# Reading an antibody interface with subtilisin inhibitor 1

An exposed aspartate marked this site on subtilisin inhibitor 1, a protease inhibitor from Pooideae grasses. Around it lay loops offering both backbone groups and nonpolar side chains.

Target sequence: MSGVDAPGRWAWPELVGVSASLAVPKIKQDRPDVGVQVIPDGTPVPPDFNAERVRVFYDSLQPGAIVTQIPKVG

Starting antibody Fv: VH: EVQLVESGGGVVQPGRSLRLSCAASGFTFSSYIMHWVRQAPGKGLEWVAVILRGDDSTYYADSVKGRFTISRDNSKSTLYLQMNNLRAEDTAVYYCARLDTSVDPRRFSVRKALDYWGQGTLVTVSS VL: QSVLTQPPSVSAAPGQKVTISCSGSSSNFAKRSISWYQQLPGTAPKLLIYDNDERPSGIPDRFSGSKSGTSATLGITGLQTGDEADYYCGTLLRGFRSYVFGGGTKLTVL

Here is the predicted structure of the unmutated complex.
Amino acid sequence: MSGVDAPGRWAWPELVGVSASLAVPKIKQDRPDVGVQVIPDGTPVPPDFNAERVRVFYDSLQPGAIVTQIPKVG
Amino acid sequence: EVQLVESGGGVVQPGRSLRLSCAASGFTFSSYIMHWVRQAPGKGLEWVAVILRGDDSTYYADSVKGRFTISRDNSKSTLYLQMNNLRAEDTAVYYCARLDTSVDPRRFSVRKALDYWGQGTLVTVSS
Amino acid sequence: QSVLTQPPSVSAAPGQKVTISCSGSSSNFAKRSISWYQQLPGTAPKLLIYDNDERPSGIPDRFSGSKSGTSATLGITGLQTGDEADYYCGTLLRGFRSYVFGGGTKLTVL
């Protein structure tokens, strides 16, 4: 065993424009400690912060659920 | 330096097929959403097709659905447009364009603009 | 989906200011990220303005953008004969699944 534990990943800008079906597994692979909420873009959400949560906003107007905002911890 | 170079245009008869290529360099091609846009002589810009990133999902303008296919080969950094059953109204200069989705750190959002365009390749569909 | 409407032409003398409008339907226009493109005669389009009002590197500050309500505006000050071109507004639709352009505006510098 070796290496320094790097700071946990907290944002996934590369996932904007990717389907949520690909985005959610990538987020869970990178941060197995977070819960992922998949939310239609435009849905009001509480302004709270949760270090163990990632919200994934997607375009709900058509099938495919394309990610529209940068997923991030909070 | 980002470059996009289209090729494969020419004169063809109605009902025939043509395949356009767009060679990309200067950026990580597979990380970008790519578009085809066309412009008929003396007319405005018309969006044709998009290929997304990740699963390479494709979407088309109604005027070309069922006839045109956008695709990409990430190992060759090349975008393609297969155009089947060509019609006179398909006569145009065809451009490939890259969608900028880089992060604006001040807004913490992605940009959403066609930031680089090729020079275009002319397709003429004529009897 | 929204249709972007531009005037077909505008003109002004060298050194003057001109504005070009881009209007859309009201329901989602406020949320749109509007871009502007310049197409000089015989050339490919070039990005002038993105995200309603931001300039890419290399675009002089005499080009500006703004957006309100159902309308976006490209402003050009200190007009030069080299600004004579077609100008298009454009925006993404359907969560990255399509793109739309306005009909274009021909700028004549007299």

Every structure here was predicted, and every binding verdict was computed from those structures rather than measured. HC and LC mark the binder's heavy and light chains, each numbered sequentially; residues without a prefix belong to the target. Each candidate was made from, and compared with, the best design so far, called the template.

## The heavy-chain loops and their light-chain neighbours

The predicted effect of HC R53→I with HC D55→A on binding was strongly detrimental. In CDR-H2, HC R53 had hydrogen-bonded to the backbone of E14 and V16, while HC D55 lay against L22. The candidate could not be placed reliably. Isoleucine cannot form arginine's side-chain bonds, but either edit may have contributed.

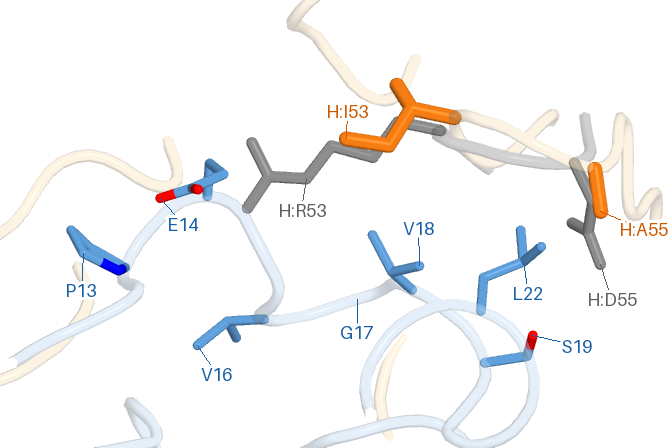
HC R53→I and HC D55→A overlaid on the template's pose near E14, V16 and L22, with old side chains gray, new ones orange and target residues blue. Throughout, dashed lines are the polar contacts of just the one model drawn; the description keeps to bonds found in a majority of the models.

For HC R53→Y with HC S57→N, predicted binding went down. The binder took a different pose, with the tyrosine bonding to the backbone of P44 and lying along P44 through P47. HC position 57 had no steady contact before or after. The new patch apparently did not compensate for the old one.

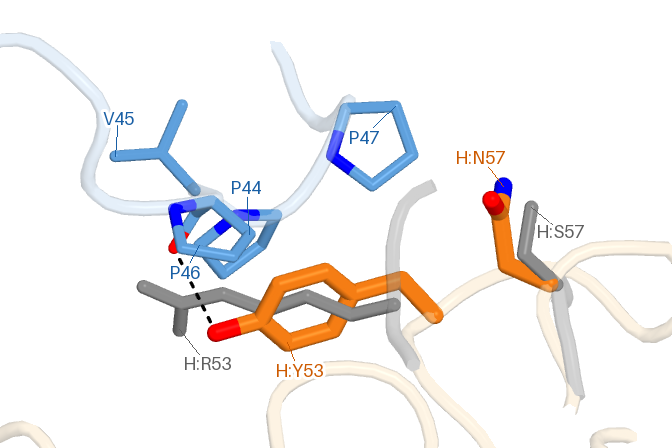
HC R53→Y and HC S57→N with P44, V45, P46 and P47, the template overlaid on the candidate's pose.

With HC D55→L and HC S109→I, the binder was expected to grip the target far worse. The aspartate had rested on L22, and the CDR-H3 serine had grazed I70. Greasier side chains might seem suited to such neighbours, yet no dependable pose emerged to show what happened.

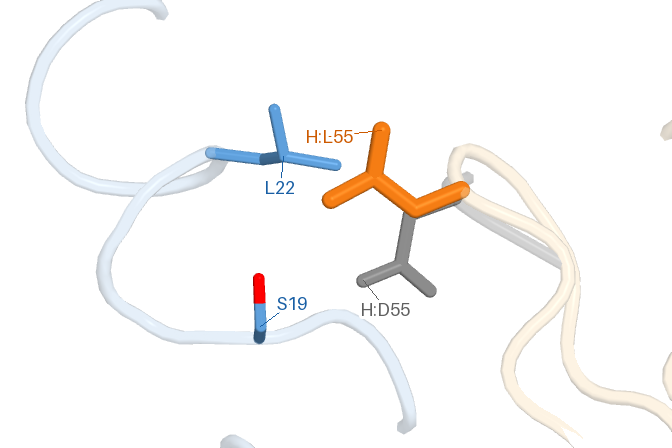
HC D55→L overlaid on the template's pose beside S19 and L22.

The candidate bearing HC F108→P and HC K112→R was predicted to engage the target much less tightly than the template. HC F108 had nestled among W10, A11, I70 and K72, whereas HC K112 only brushed T68. The pose became uncertain. Proline removes the aromatic surface and constrains the backbone, a plausible cause that this pair did not isolate.

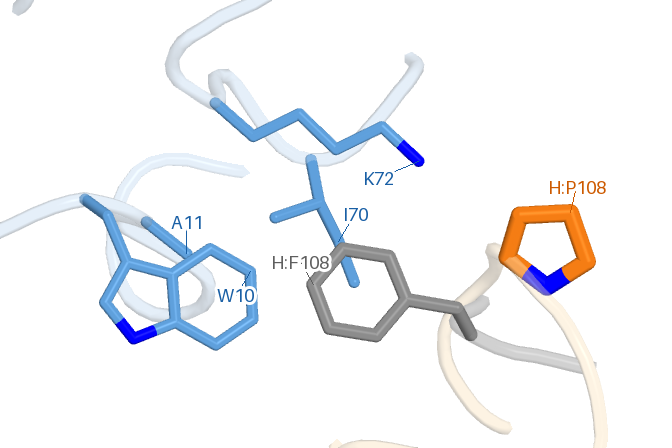
HC F108→P among W10, A11, I70 and K72.

For HC V103→I with LC R97→Q, the computed call was strongly unfavorable. HC V103 had touched P13 and I70. LC R97, in CDR-L3, had formed a salt bridge with D59 and bonded to the backbone of Q62 and P63. No reliable placement survived, perhaps through lost charge, crowding by isoleucine, or both.

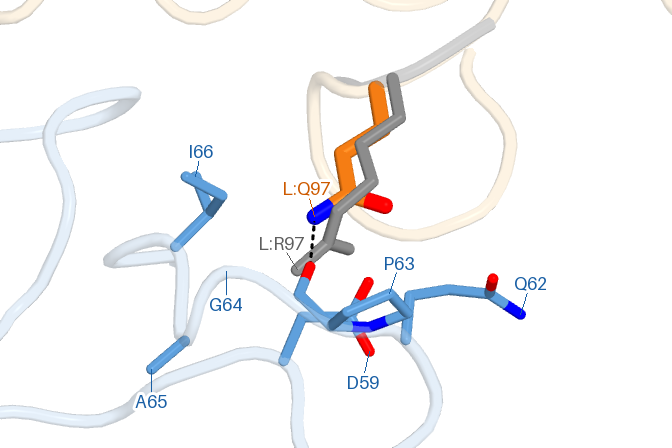
LC R97→Q near D59, Q62, P63 and I66.

After HC F108→E and LC F96→T, the binder was predicted to bind far more loosely. The HC ring had covered the W10 and I70 patch, and the LC ring had covered V16 and G17. The modelled complex became unreliable. Charged or small polar replacements probably suited these largely nonpolar surfaces poorly.

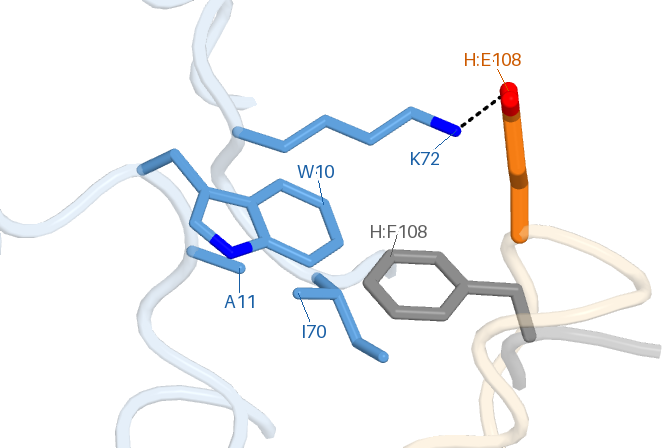
HC F108→E beside W10, A11, I70 and K72.

## Around target S19 and D59

The modelled effect of HC S57→R with LC G95→S was favorable. The arginine reached S19, where serine had made no lasting contact. LC G95 had bonded to D59 through its backbone; LC S95 both hydrogen-bonded to it and rested against it. Elsewhere, HC D55 gained a bond to S19, HC Y59 gained one to the P63 backbone, and LC R97 traded its Q62 contacts for a bond to the L61 backbone. This richer polar network may explain the gain, and both edits entered the template.

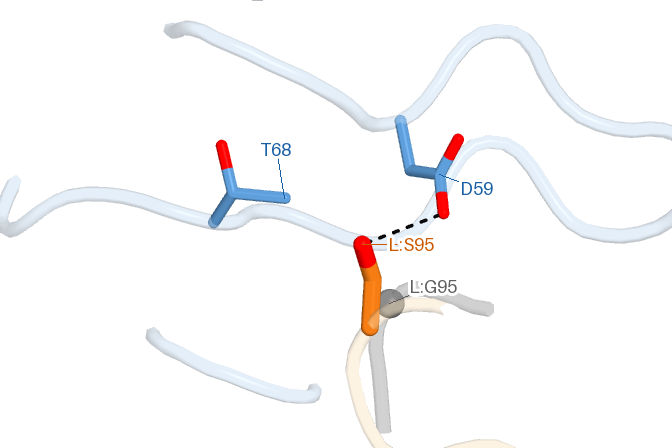
LC G95→S beside D59 and T68.

For HC V110→G with LC S95→G, predicted binding fell sharply. The valine had sat against V16 and I70, the serine against D59, and without them the pose was unresolved. Since the starting design had docked with LC G95, suspicion fell on losing the valine's nonpolar bulk.

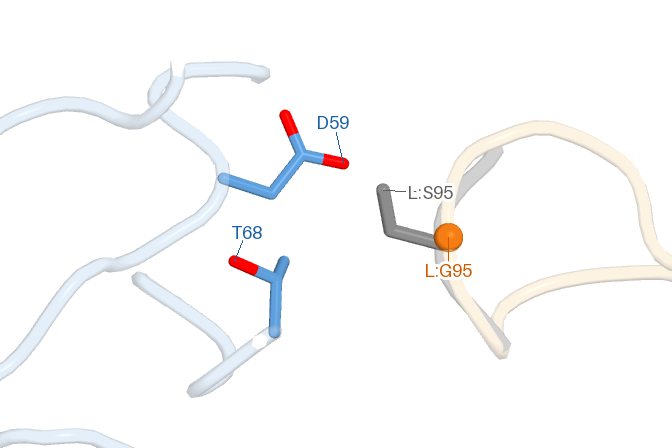
LC S95→G overlaid on the template's pose near D59 and T68.

## Target G17, I66 and the surrounding binder loops

With HC I33→M, the binder was expected to grip about the same. This CDR-H1 position went from skimming G17 to resting on it, but the closer contact brought no clear benefit, and the template stayed unchanged.

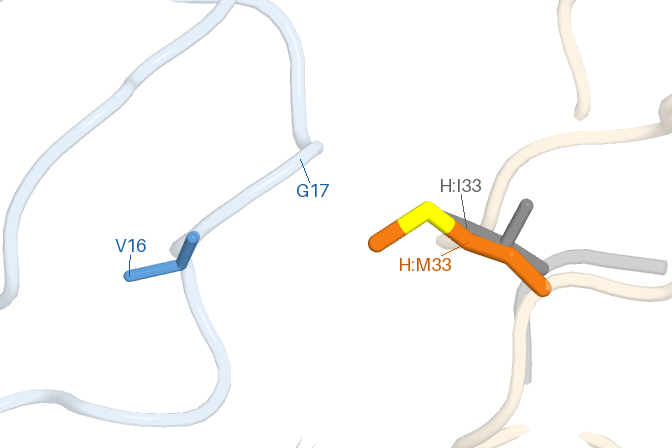
HC I33→M beside V16 and G17.

The candidate bearing HC I33→M and HC A113→Y was predicted to engage more tightly, and became the template. Methionine again met G17, while HC R53 lost contact with V18. Because methionine alone had been neutral, the tyrosine seemed to matter, by itself or in combination. HC position 113 made no steady target contact in either form, so any support it gave CDR-H3 remained conjecture.

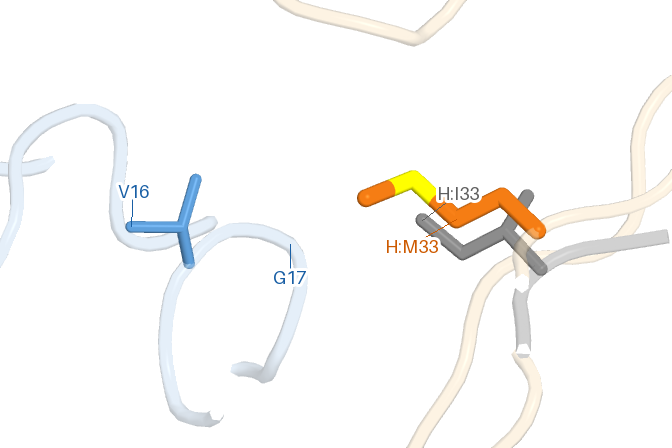
HC I33→M in this paired candidate, with V16 and G17.

For HC L52→N, the computed verdict was strongly unfavorable. Leucine had leaned against I66, and its replacement left no trustworthy pose. Asparagine is similar in size but polar, so this single edit suggested a need for nonpolar contact here.

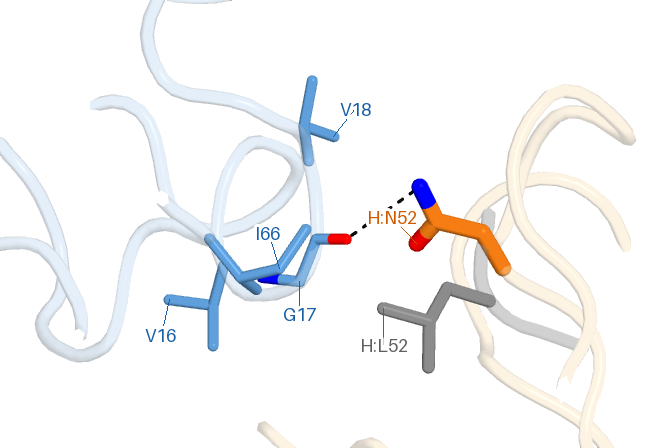
HC L52→N near V16, G17, V18 and I66.

After LC L93→G, the binder was predicted to bind tighter, and the edit was carried forward. Neither residue held a target contact. However, LC F96 gained contact with T68, and HC R57 favored S19 over G64. Removing the side chain may have let CDR-L3 settle differently.

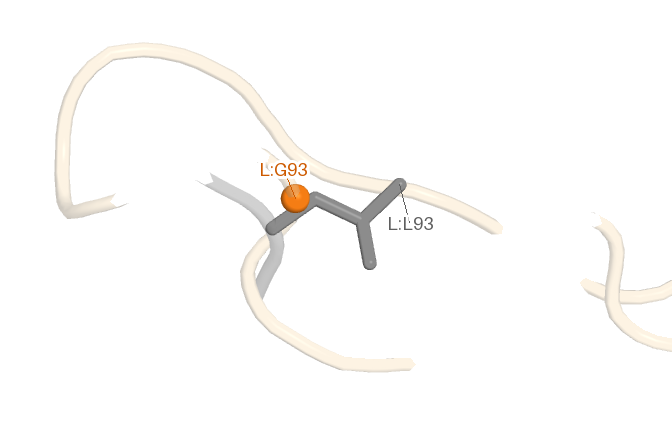
LC L93→G, with no target residue close enough to draw.

## CDR-H2, CDR-L3 and nearby positions

The predicted effect of HC R57→T with LC S95→Y was strongly detrimental. Threonine met I66 instead of S19. Tyrosine touched D41, D59 and T68, but hydrogen-bonded to D41 rather than D59. LC R97 shifted toward Q62 and lost its backbone bonds to L61 and P63, suggesting that the new contacts came at the network's expense.

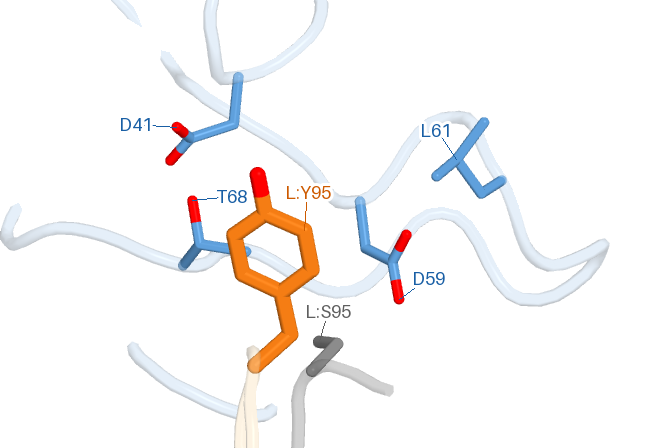
LC S95→Y among D41, D59, L61 and T68.

For HC R57→K with LC S95→T, computed binding went down. Lysine kept the charge but met I66 instead of S19. Threonine preserved the D59 bond and reached T68, while LC F96 lost T68 and LC R97 exchanged L61 for Q62. Even conservative edits appeared to unsettle their neighbours.

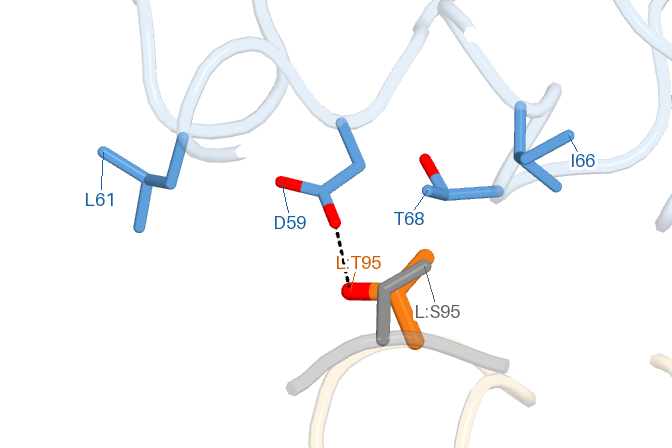
LC S95→T near D59, L61, I66 and T68.

With HC D55→L and HC R57→M, the modelled grip was far worse. The aspartate had bonded to both the backbone and side chain of S19, with the arginine alongside. The candidate had no dependable pose, plausibly because nonpolar replacements could not sustain that polar arrangement.

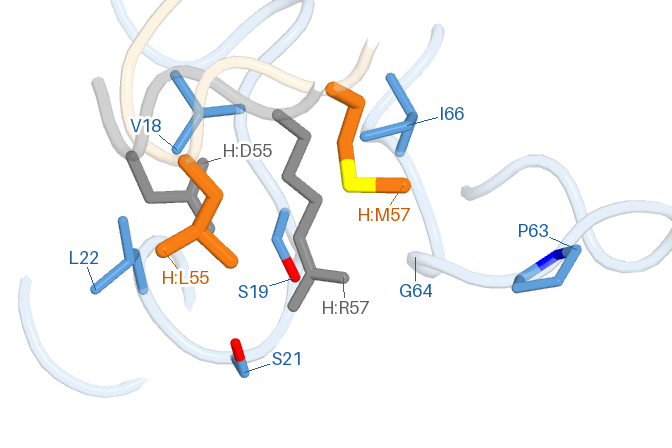
HC D55→L and HC R57→M near S19, L22, G64 and I66.

The candidate bearing HC D56→N and LC E54→K was expected to engage about as tightly as the template, which was retained. Neither position held the target before or after, although HC R57 lost its S19 contact. This shift toward positive charge seemed to matter little.

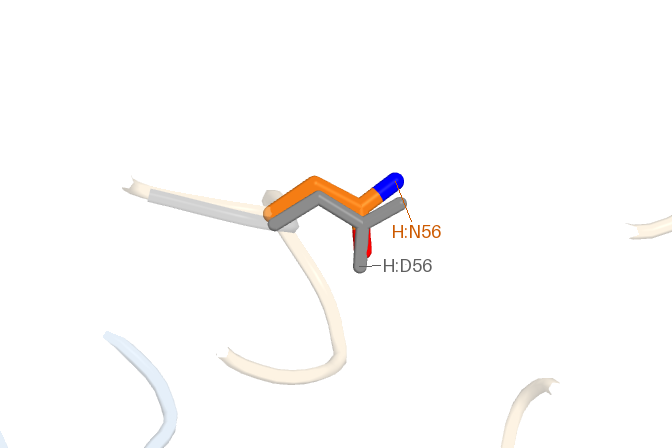
HC D56→N, with no target residue within drawing range.

For LC R94→K with LC R97→K, the computed call was strongly unfavorable. LC position 94 still only brushed L61. LC K97 kept the D59 salt bridge but lacked arginine's bonds to the backbone of L61, P63 and G64; HC R57 also moved from S19 to G64. Charge alone was apparently insufficient, perhaps because lysine lacks arginine's broad array of hydrogen-bond donors.

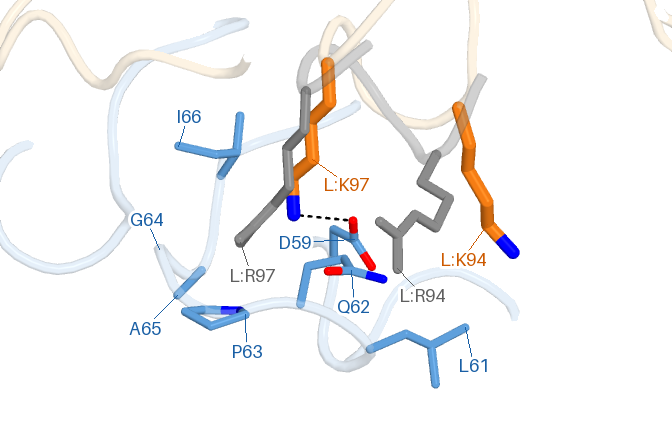
LC R97→K and LC R94→K near D59, L61, P63 and G64.

After HC Y59→K and HC V110→A, the binder was predicted to bind far more loosely. The tyrosine had only lightly met P63 and I66 in this template, while the valine covered V16 and I70. No convincing pose remained. Both candidates that shrank HC V110 fared badly, though each carried another edit.

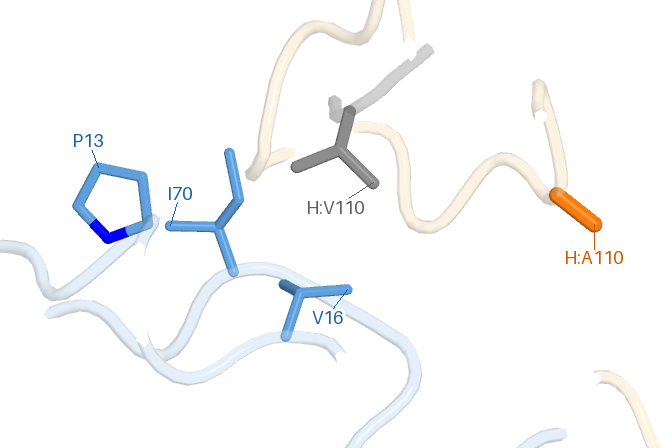
HC V110→A overlaid on the template's pose near P13, V16 and I70.

## The whole interface

The best design combined HC I33→M, HC S57→R, HC A113→Y, LC L93→G and LC G95→S. Its interface was confidently modelled, and its predicted binding was far better than that of the start.

Final sequence: VH: EVQLVESGGGVVQPGRSLRLSCAASGFTFSSYMMHWVRQAPGKGLEWVAVILRGDDRTYYADSVKGRFTISRDNSKSTLYLQMNNLRAEDTAVYYCARLDTSVDPRRFSVRKYLDYWGQGTLVTVSS VL: QSVLTQPPSVSAAPGQKVTISCSGSSSNFAKRSISWYQQLPGTAPKLLIYDNDERPSGIPDRFSGSKSGTSATLGITGLQTGDEADYYCGTLGRSFRSYVFGGGTKLTVL

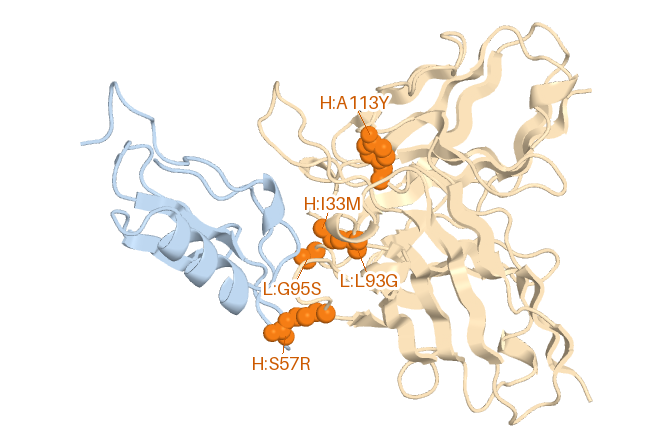
The final complex, with the target pale blue, the binder pale orange and side chains that differ from the start as orange spheres.

The predictions favored a polar network around D59: arginine at LC 97 for the salt bridge and backbone bonds, with a small serine at LC 95. In CDR-H2, they favored HC R53 bonding to the backbone of P13, E14 and V16, with HC D55 and HC R57 at S19.

They also favored nonpolar cover: HC L52 on I66, HC V103 and HC V110 around I70, the HC F108 ring beside W10, and the LC F96 ring on V16 and T68. Away from direct contact, LC G93 helped, as did HC Y113 alongside HC M33.

The changes to avoid, by these predictions, were making the nonpolar contacts smaller or polar, making the polar network greasy, and assuming that lysine could replace arginine. Most of these lessons came from paired edits, so the clearest single-position preferences were leucine over asparagine at HC 52 and glycine over leucine at LC 93.